# Antibody variants against a DUF721 domain-containing protein

Target, a bacterial DUF721 domain-containing protein: MSRKMILKSQQAILKEDICRMLDSFLIGTVAKPPSMSGYNLTTKVEGKTVTLYVRKDLVPMALEMSNRYKSLWKLFQALSKINWELLKLEHE

Starting Fv, with heavy (HC) and light (LC) chains each numbered sequentially: VH: QVQLVQSGAEVKKPGASVKVSCKASGYTFTDYSINWVRQAPGQGLEWMGDIFTDDSDTQYDKKFQGRVTMTRDTSISTAYMELSRLRSDDTAVYYCARLEKDKKGHLSFDVWGQGTTVTVSS VL: DIQMTQSPSFLSASVGDRVTITCRASQGINRYLAWYQQKPEKAPKRLIYAASKLQSGVPSRFSGSGSGTEFTLTISSLQPEDFATYYCQQGFLYPLTFGQGTKLEIK

Co-folded model of the target and the binder:
């Protein structure tokens, strides 16, 4: 059992987990401002801040999808770290 | 039976080094990495690093980088962990453990040594 | 690094009780979690790997569940020999990390 073999296995796992999340994430923050009665999604589109009203029945899913993006970003960072280690091992 | 047997307790002064041995039996030594985990009195488990016994590839947790050296001798199926520049907060039980990777890639420690107590005091 | 947080840190229970210990990861670790039992002055012993797979020789009253960030270890009917400290460990990414432990004591 080698370190390269373990890193390749972890890379495959991360790729699979990332792929499962691609259908169901939202970039941005879903929140109810203290002065308002409803939830908004605040995000950026082409560098411009966009605020979208979140229909009441969609709020639980929108919150979940926004949190899923935060999780997805951590998986990209982990995958990048794995790729860096593999690059070093494969070019020794 | 698969077994890891560690060297005996050590008492050291601050600034010294300690080298703990871990002798494997009952399995092909080069098929598994040996990992080192320590436990200070009344505290939890802390992973220190590992050595791949086939090629001596090592990895150390950043907390120990520069003070720890992990080695092995395949002719006697023995792994070693050396910790230098000891200080009082290095007082702990030091375990070796065999890393198992299941076919889905889960990493965990299926076999543990009995532990080696290292006491650092003036 | 992936932080593992156990709750409770301390648990008092009686023989025959059903006990549950939880472990939370700071990010998703799929099912890459193991549970260990440690008795005083002894090495840890693996109970569960892959979140829910029982190690050979471990009594069936022990079970594990969970995926992603939240995991549980359950002892269905506590026995006298089960009073110990329990640790979770993520096996997803290096460095491998442990929870801080849960000490289970007799009431």
């Amino acid at each position: 059992m080698s370190r390269k073999m373990i890193l390749k296995s972890q890379q495959a796992i991360l790729k699979e987990d990332i792929c499962r999340m691609l259908d169901s994430f939202l970039i941005g923050t879903v929140a109810k401002p203290p002065s308002m009665s409803g939830y908004n999604l605040t995000t950026k589109v082409e560098g411009k801040t966009v605020t979208l009203y979140v229909r009441k029945d969609l709020v639980p899913m929108a919150l979940e999808m926004s949190n899923r993006y935060k999780s997805l970003w951590k998986l990209f960072q982990a995958l990048s770290k794995i790729n860096w280690e593999l690059l070093k091992l494969e070019h020794e | 039976q698969v077994q890891l047997v560690q060297s005996g307790a050590e008492v050291k002064k601050p600034g010294a080094s300690v080298k703990v041995s871990c002798k494997a039996s009952g399995y092909t030594f080069t098929d598994y990495s040996i990992n080192w985990v320590r436990q200070a009195p009344g505290q939890g488990l802390e992973w220190m690093g590992d050595i791949f016994t086939d090629d001596s590839d090592t990895q150390y947790d950043k907390k120990f980088q520069g003070r720890v050296t992990m080695t092995r001798d395949t002719s006697i199926s023995t792994a070693y962990m050396e910790l230098s520049r000891l200080r009082s907060d290095d007082t702990a039980v030091y375990y070796c453990a065999r890393l198992e990777k299941d076919k889905k890639g889960h990493l965990s420690f299926d076999v543990w040594g009995q532990g080696t107590t290292v006491t650092v005091s003036s | 690094d992936i932080q593992m947080t156990q709750s409770p840190s301390f648990l008092s229970a009686s023989v025959g009780d059903r006990v549950t210990i939880t472990c939370r990861a700071s990010q998703g670790i799929n099912r890459y979690l193991a549970w260990y039992q440690q008795k005083p002055e002894k090495a840890p012993k693996r109970l569960i790997y892959a979140a829910s797979k029982l190690q050979s020789g471990v009594p069936s009253r022990f079970s594990g569940s969970g995926s992603g960030t939240e995991f549980t270890l359950t002892i269905s009917s506590l026995q006298p020999e089960d009073f110990a400290t329990y640790y979770c460990q993520q096996g997803f990414l290096y460095p491998l990390t442990f929870g801080q432990g849960t000490k289970l004591e007799i009431k």

All structures and binding outcomes here are predicted by computation, and none has been measured.

## The target's N-terminus and adjoining helix

Does HC D54E/K101M affect how the starting design binds? HC D54 only grazes target M1, while HC K101 rests against it.

Prediction: It seems to, and binding improves. HC E54 still just brushes target M1, but HC M101 settles against target M5. An uncharged side chain may suit this methionine-rich stretch, though this design cannot separate the two mutations. Both enter the baseline, the best design so far.

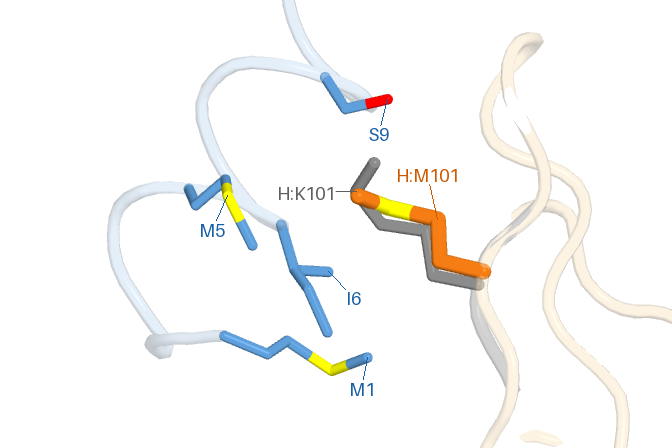
HC K101M beside target M1, M5, I6 and S9, with the old side chain gray, the new one orange and target residues blue. Dashes in these pictures mark polar contacts in a single prediction; the discussion ignores those that don't recur across predictions.

Before LC Y32H goes on the order sheet, does it hurt binding? The tyrosine lies against target I13.

Prediction: No, it is essentially neutral. The smaller histidine hardly reaches target I13, while LC L93 picks up target A78. Close packing from position 32 appears dispensable here. The baseline stays.

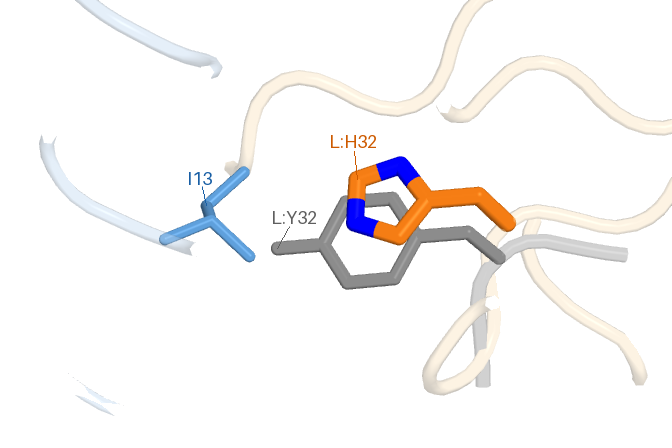
LC Y32H beside target I13.

Does LC F92R reduce the binder's hold? The phenylalanine covers target I13 and L14, and its backbone hydrogen-bonds to target Q10.

Prediction: Yes, the hold is greatly reduced. Arginine keeps the backbone bond and forms a salt bridge with target D17, but leaves both hydrophobic residues. HC M101 also loses target M5. The charge pair probably cannot repay the lost nonpolar packing.

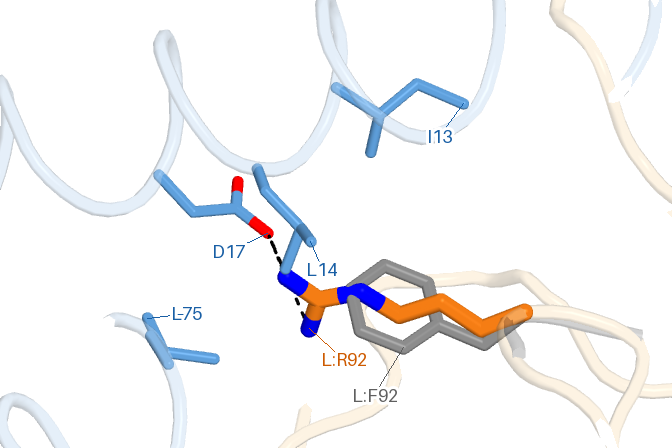
LC F92R with target I13, L14, D17 and L75.

Does LC F92Y, replacing the same ring over target I13 and L14, affect binding?

Prediction: It seems to, and binding improves greatly. Tyrosine keeps the old contacts, adds packing against target D17 and L75, and hydrogen-bonds to that aspartate. Nearby, LC Y94 meets target Q10 and LC L93 meets target A78, although LC S26 loses its backbone bond to target K74. A ring tipped with a hydroxyl likely satisfies both the hydrophobic patch and its acidic edge. This design becomes the baseline.

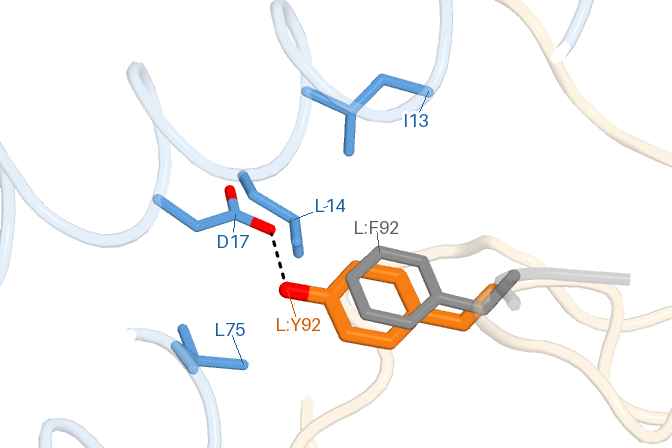
LC F92Y with target I13, L14, D17 and L75.

Would LC Y32R/Y92L hurt binding? Both tyrosines touch target I13, and LC Y92 also engages target Q10, L14, D17 and L75.

Prediction: Yes, binding suffers badly. LC R32 stays on target I13 and forms a salt bridge with D17, but LC L92 retains only target L14. Losing the ring and hydrogen bonds at position 92 is a plausible cause, though the arginine may contribute.

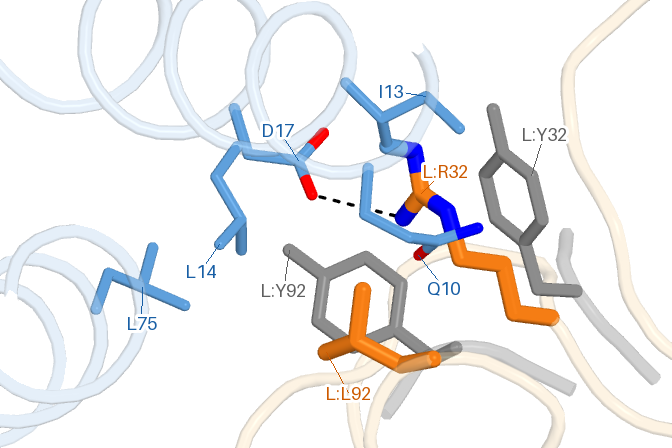
LC Y32R/Y92L with target Q10, I13, L14, D17 and L75.

Does HC D50E with LC Y92R loosen the hold? HC D50 forms a salt bridge with target R3, and LC Y92 spans the patch around target L14 and D17.

Prediction: Yes, the hold is much weaker. The pose shifts, leaving HC E50 without a stable partner while HC D55 pairs with target R3. LC R92 touches target I13 and pairs with D17, but gives up L14 and L75 and approaches the target's positively charged R20. Repulsion, lost packing and the disturbed salt bridge could all matter.

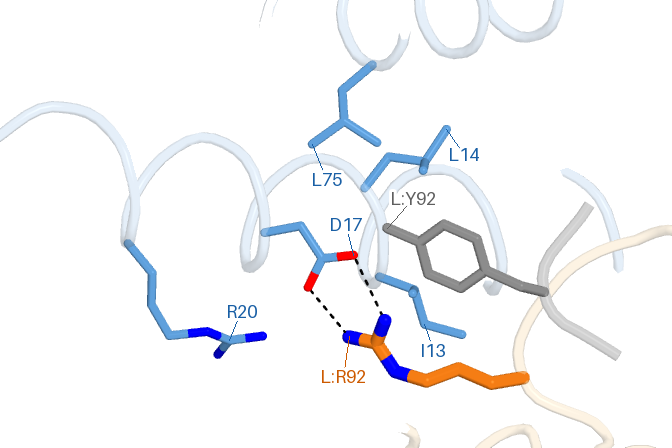
LC Y92R with target I13, L14, D17, R20 and L75.

## CDR-H1, CDR-H2 and light-chain contacts

Does HC T30V make a difference to binding? The threonine only skims target M1.

Prediction: It doesn't appear to. Valine makes a backbone-to-backbone hydrogen bond with target M1, which needs no particular side chain. The position is probably peripheral, and the baseline keeps threonine.

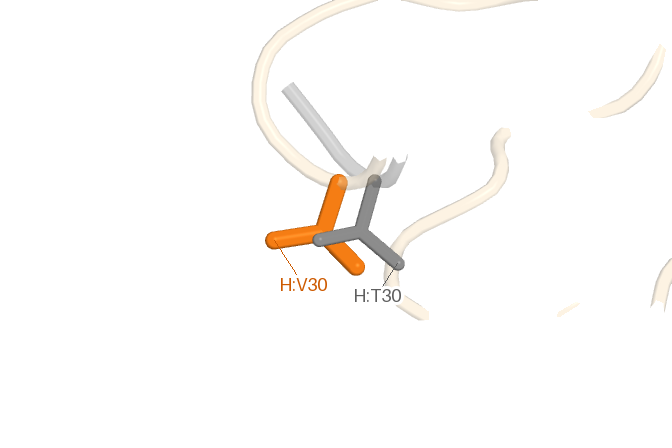
HC T30V, with no target residue near enough to be drawn.

If HC F52Q/D57Q goes into the design, does binding suffer? HC F52 lies across target M1, S2, R3 and I6, while HC D57 packs and forms a salt bridge with that R3.

Prediction: Yes, severely. Both glutamines touch only target R3, and the salt bridge is gone. New contacts from HC L99 and M101 to target M1 apparently cannot replace a broad aromatic surface and a negative charge, whose separate shares are unknown.

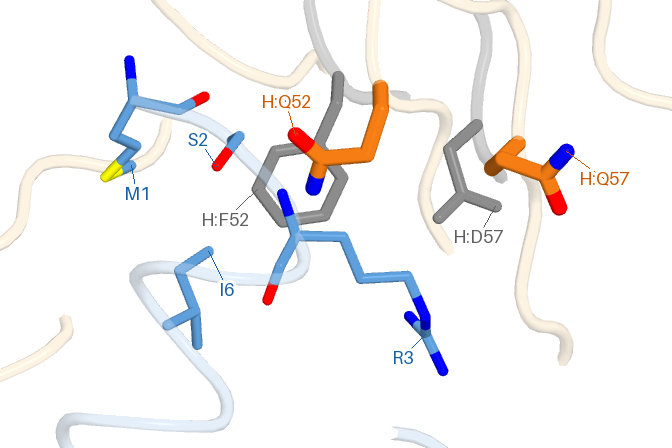
HC F52Q/D57Q with target M1, S2, R3 and I6.

Does HC D57E with LC N30H weaken the grip? HC D57 pairs with target R3, and LC N30 hydrogen-bonds to target D17.

Prediction: Yes, the grip is far weaker. HC E57 touches target R3 without a salt bridge, and HC Q59 loses that arginine. LC H30 keeps the hydrogen bond and leans on target D17, while LC Y92 stops packing there. Glutamate may be too long despite its matching charge, or histidine may crowd the tyrosine.

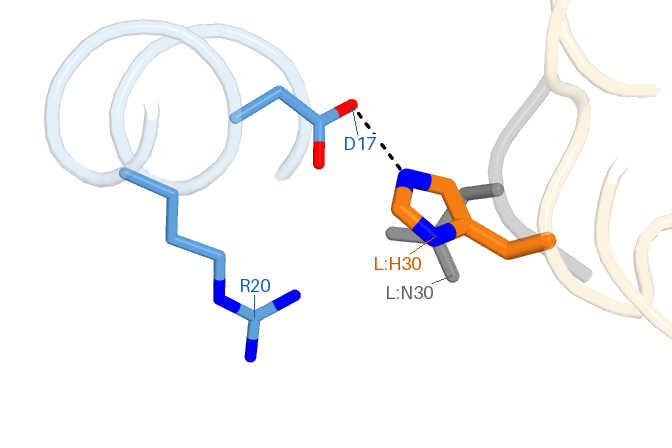
LC N30H with target D17 and R20.

Does HC F52L with LC Y94T change binding? HC F52 covers target M1, S2, R3 and I6, and LC Y94 rests on target Q10.

Prediction: It seems to, and binding weakens. Leucine no longer reaches target M1, threonine scarcely meets target Q10, and LC Y92 loses its backbone bond to that glutamine. Either smaller side chain may leave the interface less well filled.

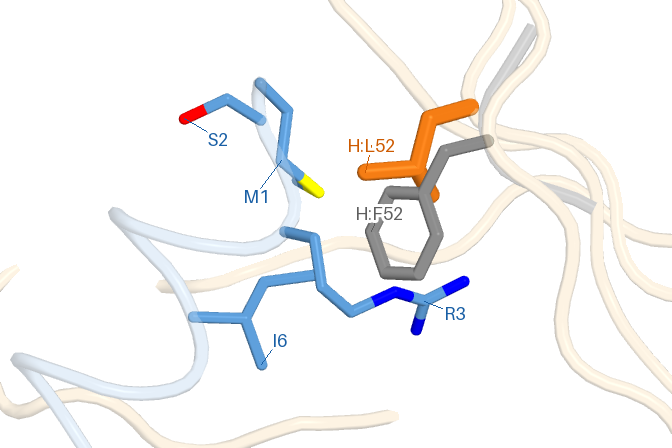
HC F52L with target M1, S2, R3 and I6.

## The light-chain loops against the helices

Before ordering LC Y32H/Y94N, should we expect it to hurt binding? LC Y32 sits against target I13, and LC Y94 against target Q10.

Prediction: No, it actually helps. LC H32 stays on target I13 and LC N94 hydrogen-bonds to target Q10, although the backbone bonds from LC Y92 to target Q10 and HC D31 to target M1 disappear. Because LC Y32H alone is neutral on an earlier baseline, the new bond to the glutamine is the likelier explanation. Both mutations join the baseline.

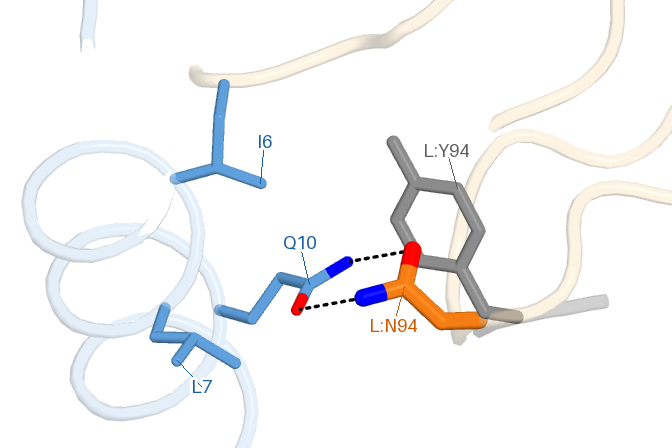
LC Y94N with target I6, L7 and Q10.

Does LC L93D reduce how well the binder holds on? The leucine nestles against target L14 and A78.

Prediction: Yes, the hold drops sharply. Aspartate leaves both residues and forms a salt bridge with target K81. As with arginine at LC 92, a charge pair seems a poor exchange for hydrophobic packing.

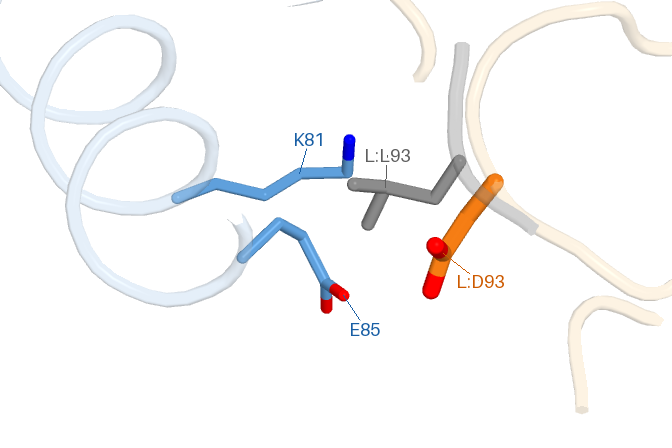
LC L93D with target K81 and E85, the old binder overlaid on the new pose.

## The heavy-chain loops around target I6

Does HC F52L/E54V affect binding? HC F52 contacts target M1, S2, R3 and I6, and in this baseline HC E54 hydrogen-bonds to the backbone of target M1.

Prediction: It seems to, and binding weakens greatly. HC L52 keeps only target S2 and R3, while HC V54 trades the hydrogen bond for contact with target S2. HC M101 and L107 also slip off target I6. Every replacement of HC F52 so far fares worse, which suggests the ring matters, but each comes with a second mutation.

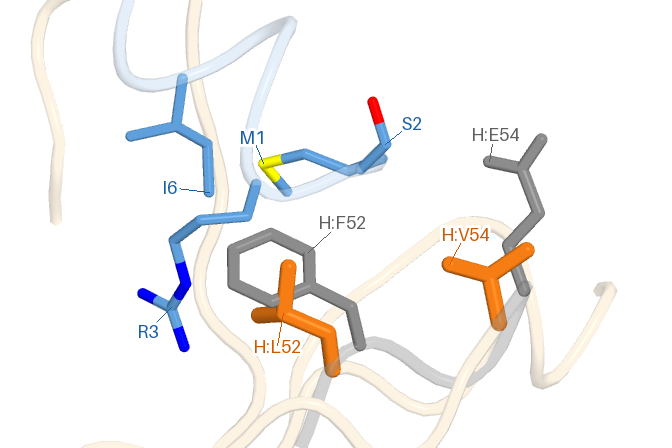
HC F52L/E54V with target M1, S2, R3 and I6.

Would HC L107N harm binding? The leucine sits against target I6.

Prediction: Yes, binding suffers greatly. No reliable pose emerges, so there are no new contacts to interpret. A polar amide may be a poor neighbour for isoleucine, or the leucine may help shape its own loop.

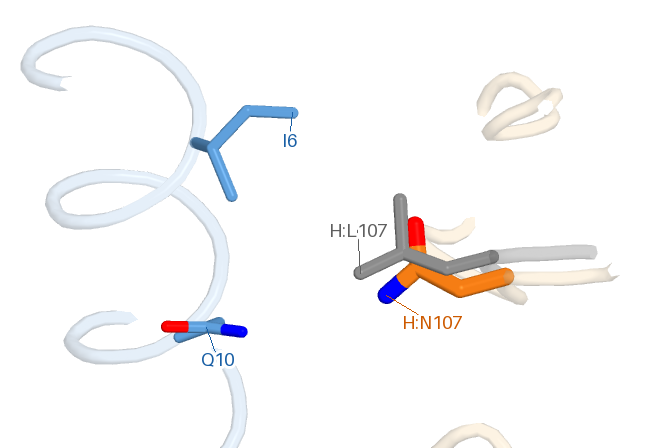
HC L107N with target I6 and Q10.

## CDR-L1 and the heavy-chain loop tips

Does HC G105I with LC Q27W lessen the hold? The glycine lightly brushes target S9 and I13, and the glutamine lies along target K74.

Prediction: Yes, the hold is reduced. HC I105 packs against target I13, LC W27 covers target K74 and A78, and HC K104 gains a backbone bond to target S9. These added contacts do not explain the decline.

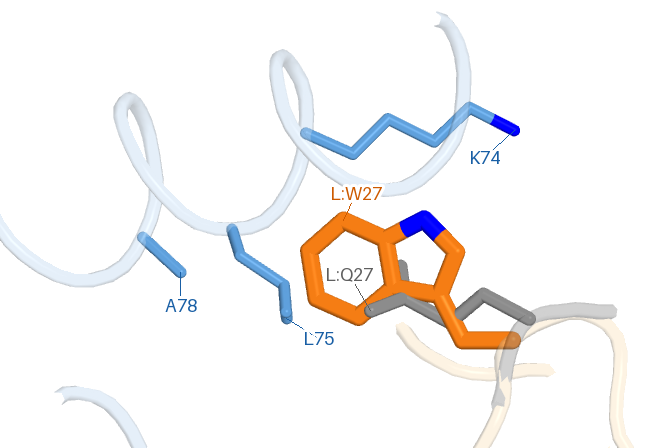
LC Q27W with target K74, L75 and A78.

Does LC N30Y alter binding? The asparagine hydrogen-bonds to target D17.

Prediction: It seems to, and binding weakens. Tyrosine presses against target D17 without the hydrogen bond. Histidine here keeps that bond yet also belongs to a weaker design, so small size may matter alongside hydrogen bonding.

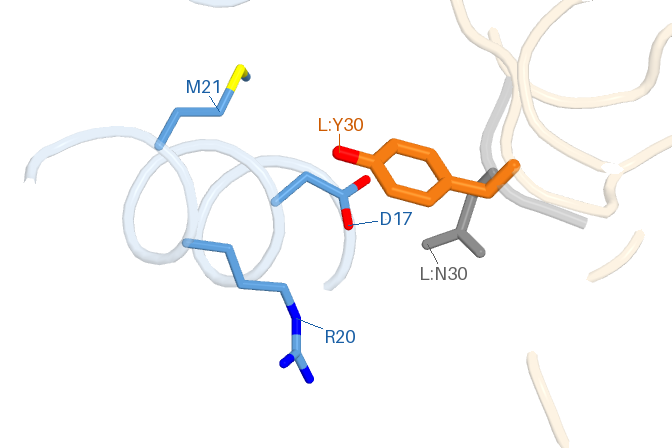
LC N30Y with target D17, R20 and M21.

Does HC E54D, which restores the starting residue, hurt binding? The glutamate bonds to the backbone of target M1.

Prediction: No, it is essentially neutral. Aspartate only grazes target M1 and S2. HC M101 and L107 lose target I6, perhaps offset as HC M101 meets target M1 and S9 and HC D31 regains its backbone bond to target M1. This hints that HC K101M supplies the gain in the first design, although the background differs. The baseline keeps glutamate.

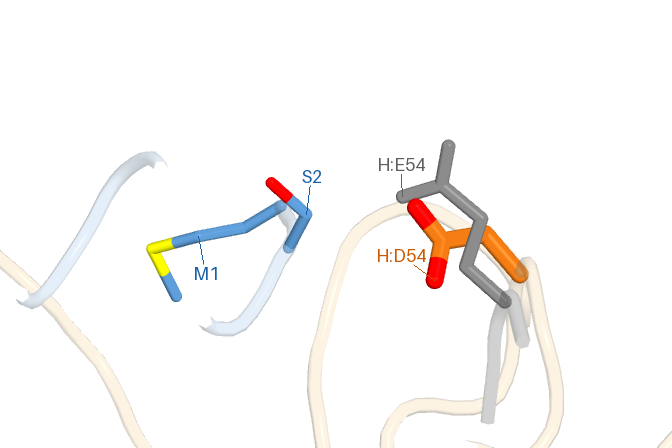
HC E54D with target M1 and S2.

## The whole interface

The best design carries HC D54E/K101M and LC Y32H/F92Y/Y94N. It is predicted to bind far better than the start, with a confidently modelled interface.

Its sequence: VH: QVQLVQSGAEVKKPGASVKVSCKASGYTFTDYSINWVRQAPGQGLEWMGDIFTEDSDTQYDKKFQGRVTMTRDTSISTAYMELSRLRSDDTAVYYCARLEMDKKGHLSFDVWGQGTTVTVSS VL: DIQMTQSPSFLSASVGDRVTITCRASQGINRHLAWYQQKPEKAPKRLIYAASKLQSGVPSRFSGSGSGTEFTLTISSLQPEDFATYYCQQGYLNPLTFGQGTKLEIK

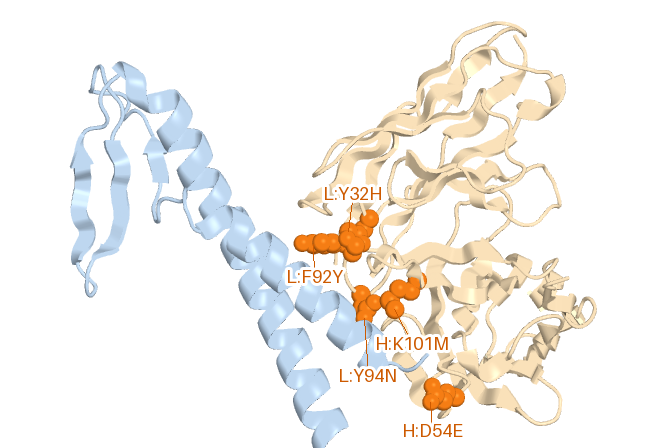
The final complex, with the target pale blue, the binder pale orange and side chains that differ from the start as orange spheres.

What does this target want from a binder?

On the light chain, the predictions most clearly favor tyrosine at LC 92, whose ring covers target I13, L14 and L75 while it hydrogen-bonds to target D17. They also favor a hydrophobic leucine at LC 93 against target L14 and A78, and small amides at LC 30 and probably LC 94 to bond with target D17 and Q10. LC 32 accepts tyrosine or histidine.

On the heavy chain, they favor leucine at HC 107 and probably methionine at HC 101, near target M5 and I6. Paired mutations suggest keeping phenylalanine at HC 52 over the target's N-terminus, and short acidic side chains at HC 50 and 57 around target R3. HC 30 tolerates valine, and HC 54 takes either acid.

The predictions argue against trading hydrophobic packing for a salt bridge at LC 92 or 93, putting a polar amide at HC 107, or placing a bulky ring at LC 30. Enlarging HC 105 and LC 27 together is also disfavored, even though it adds contacts.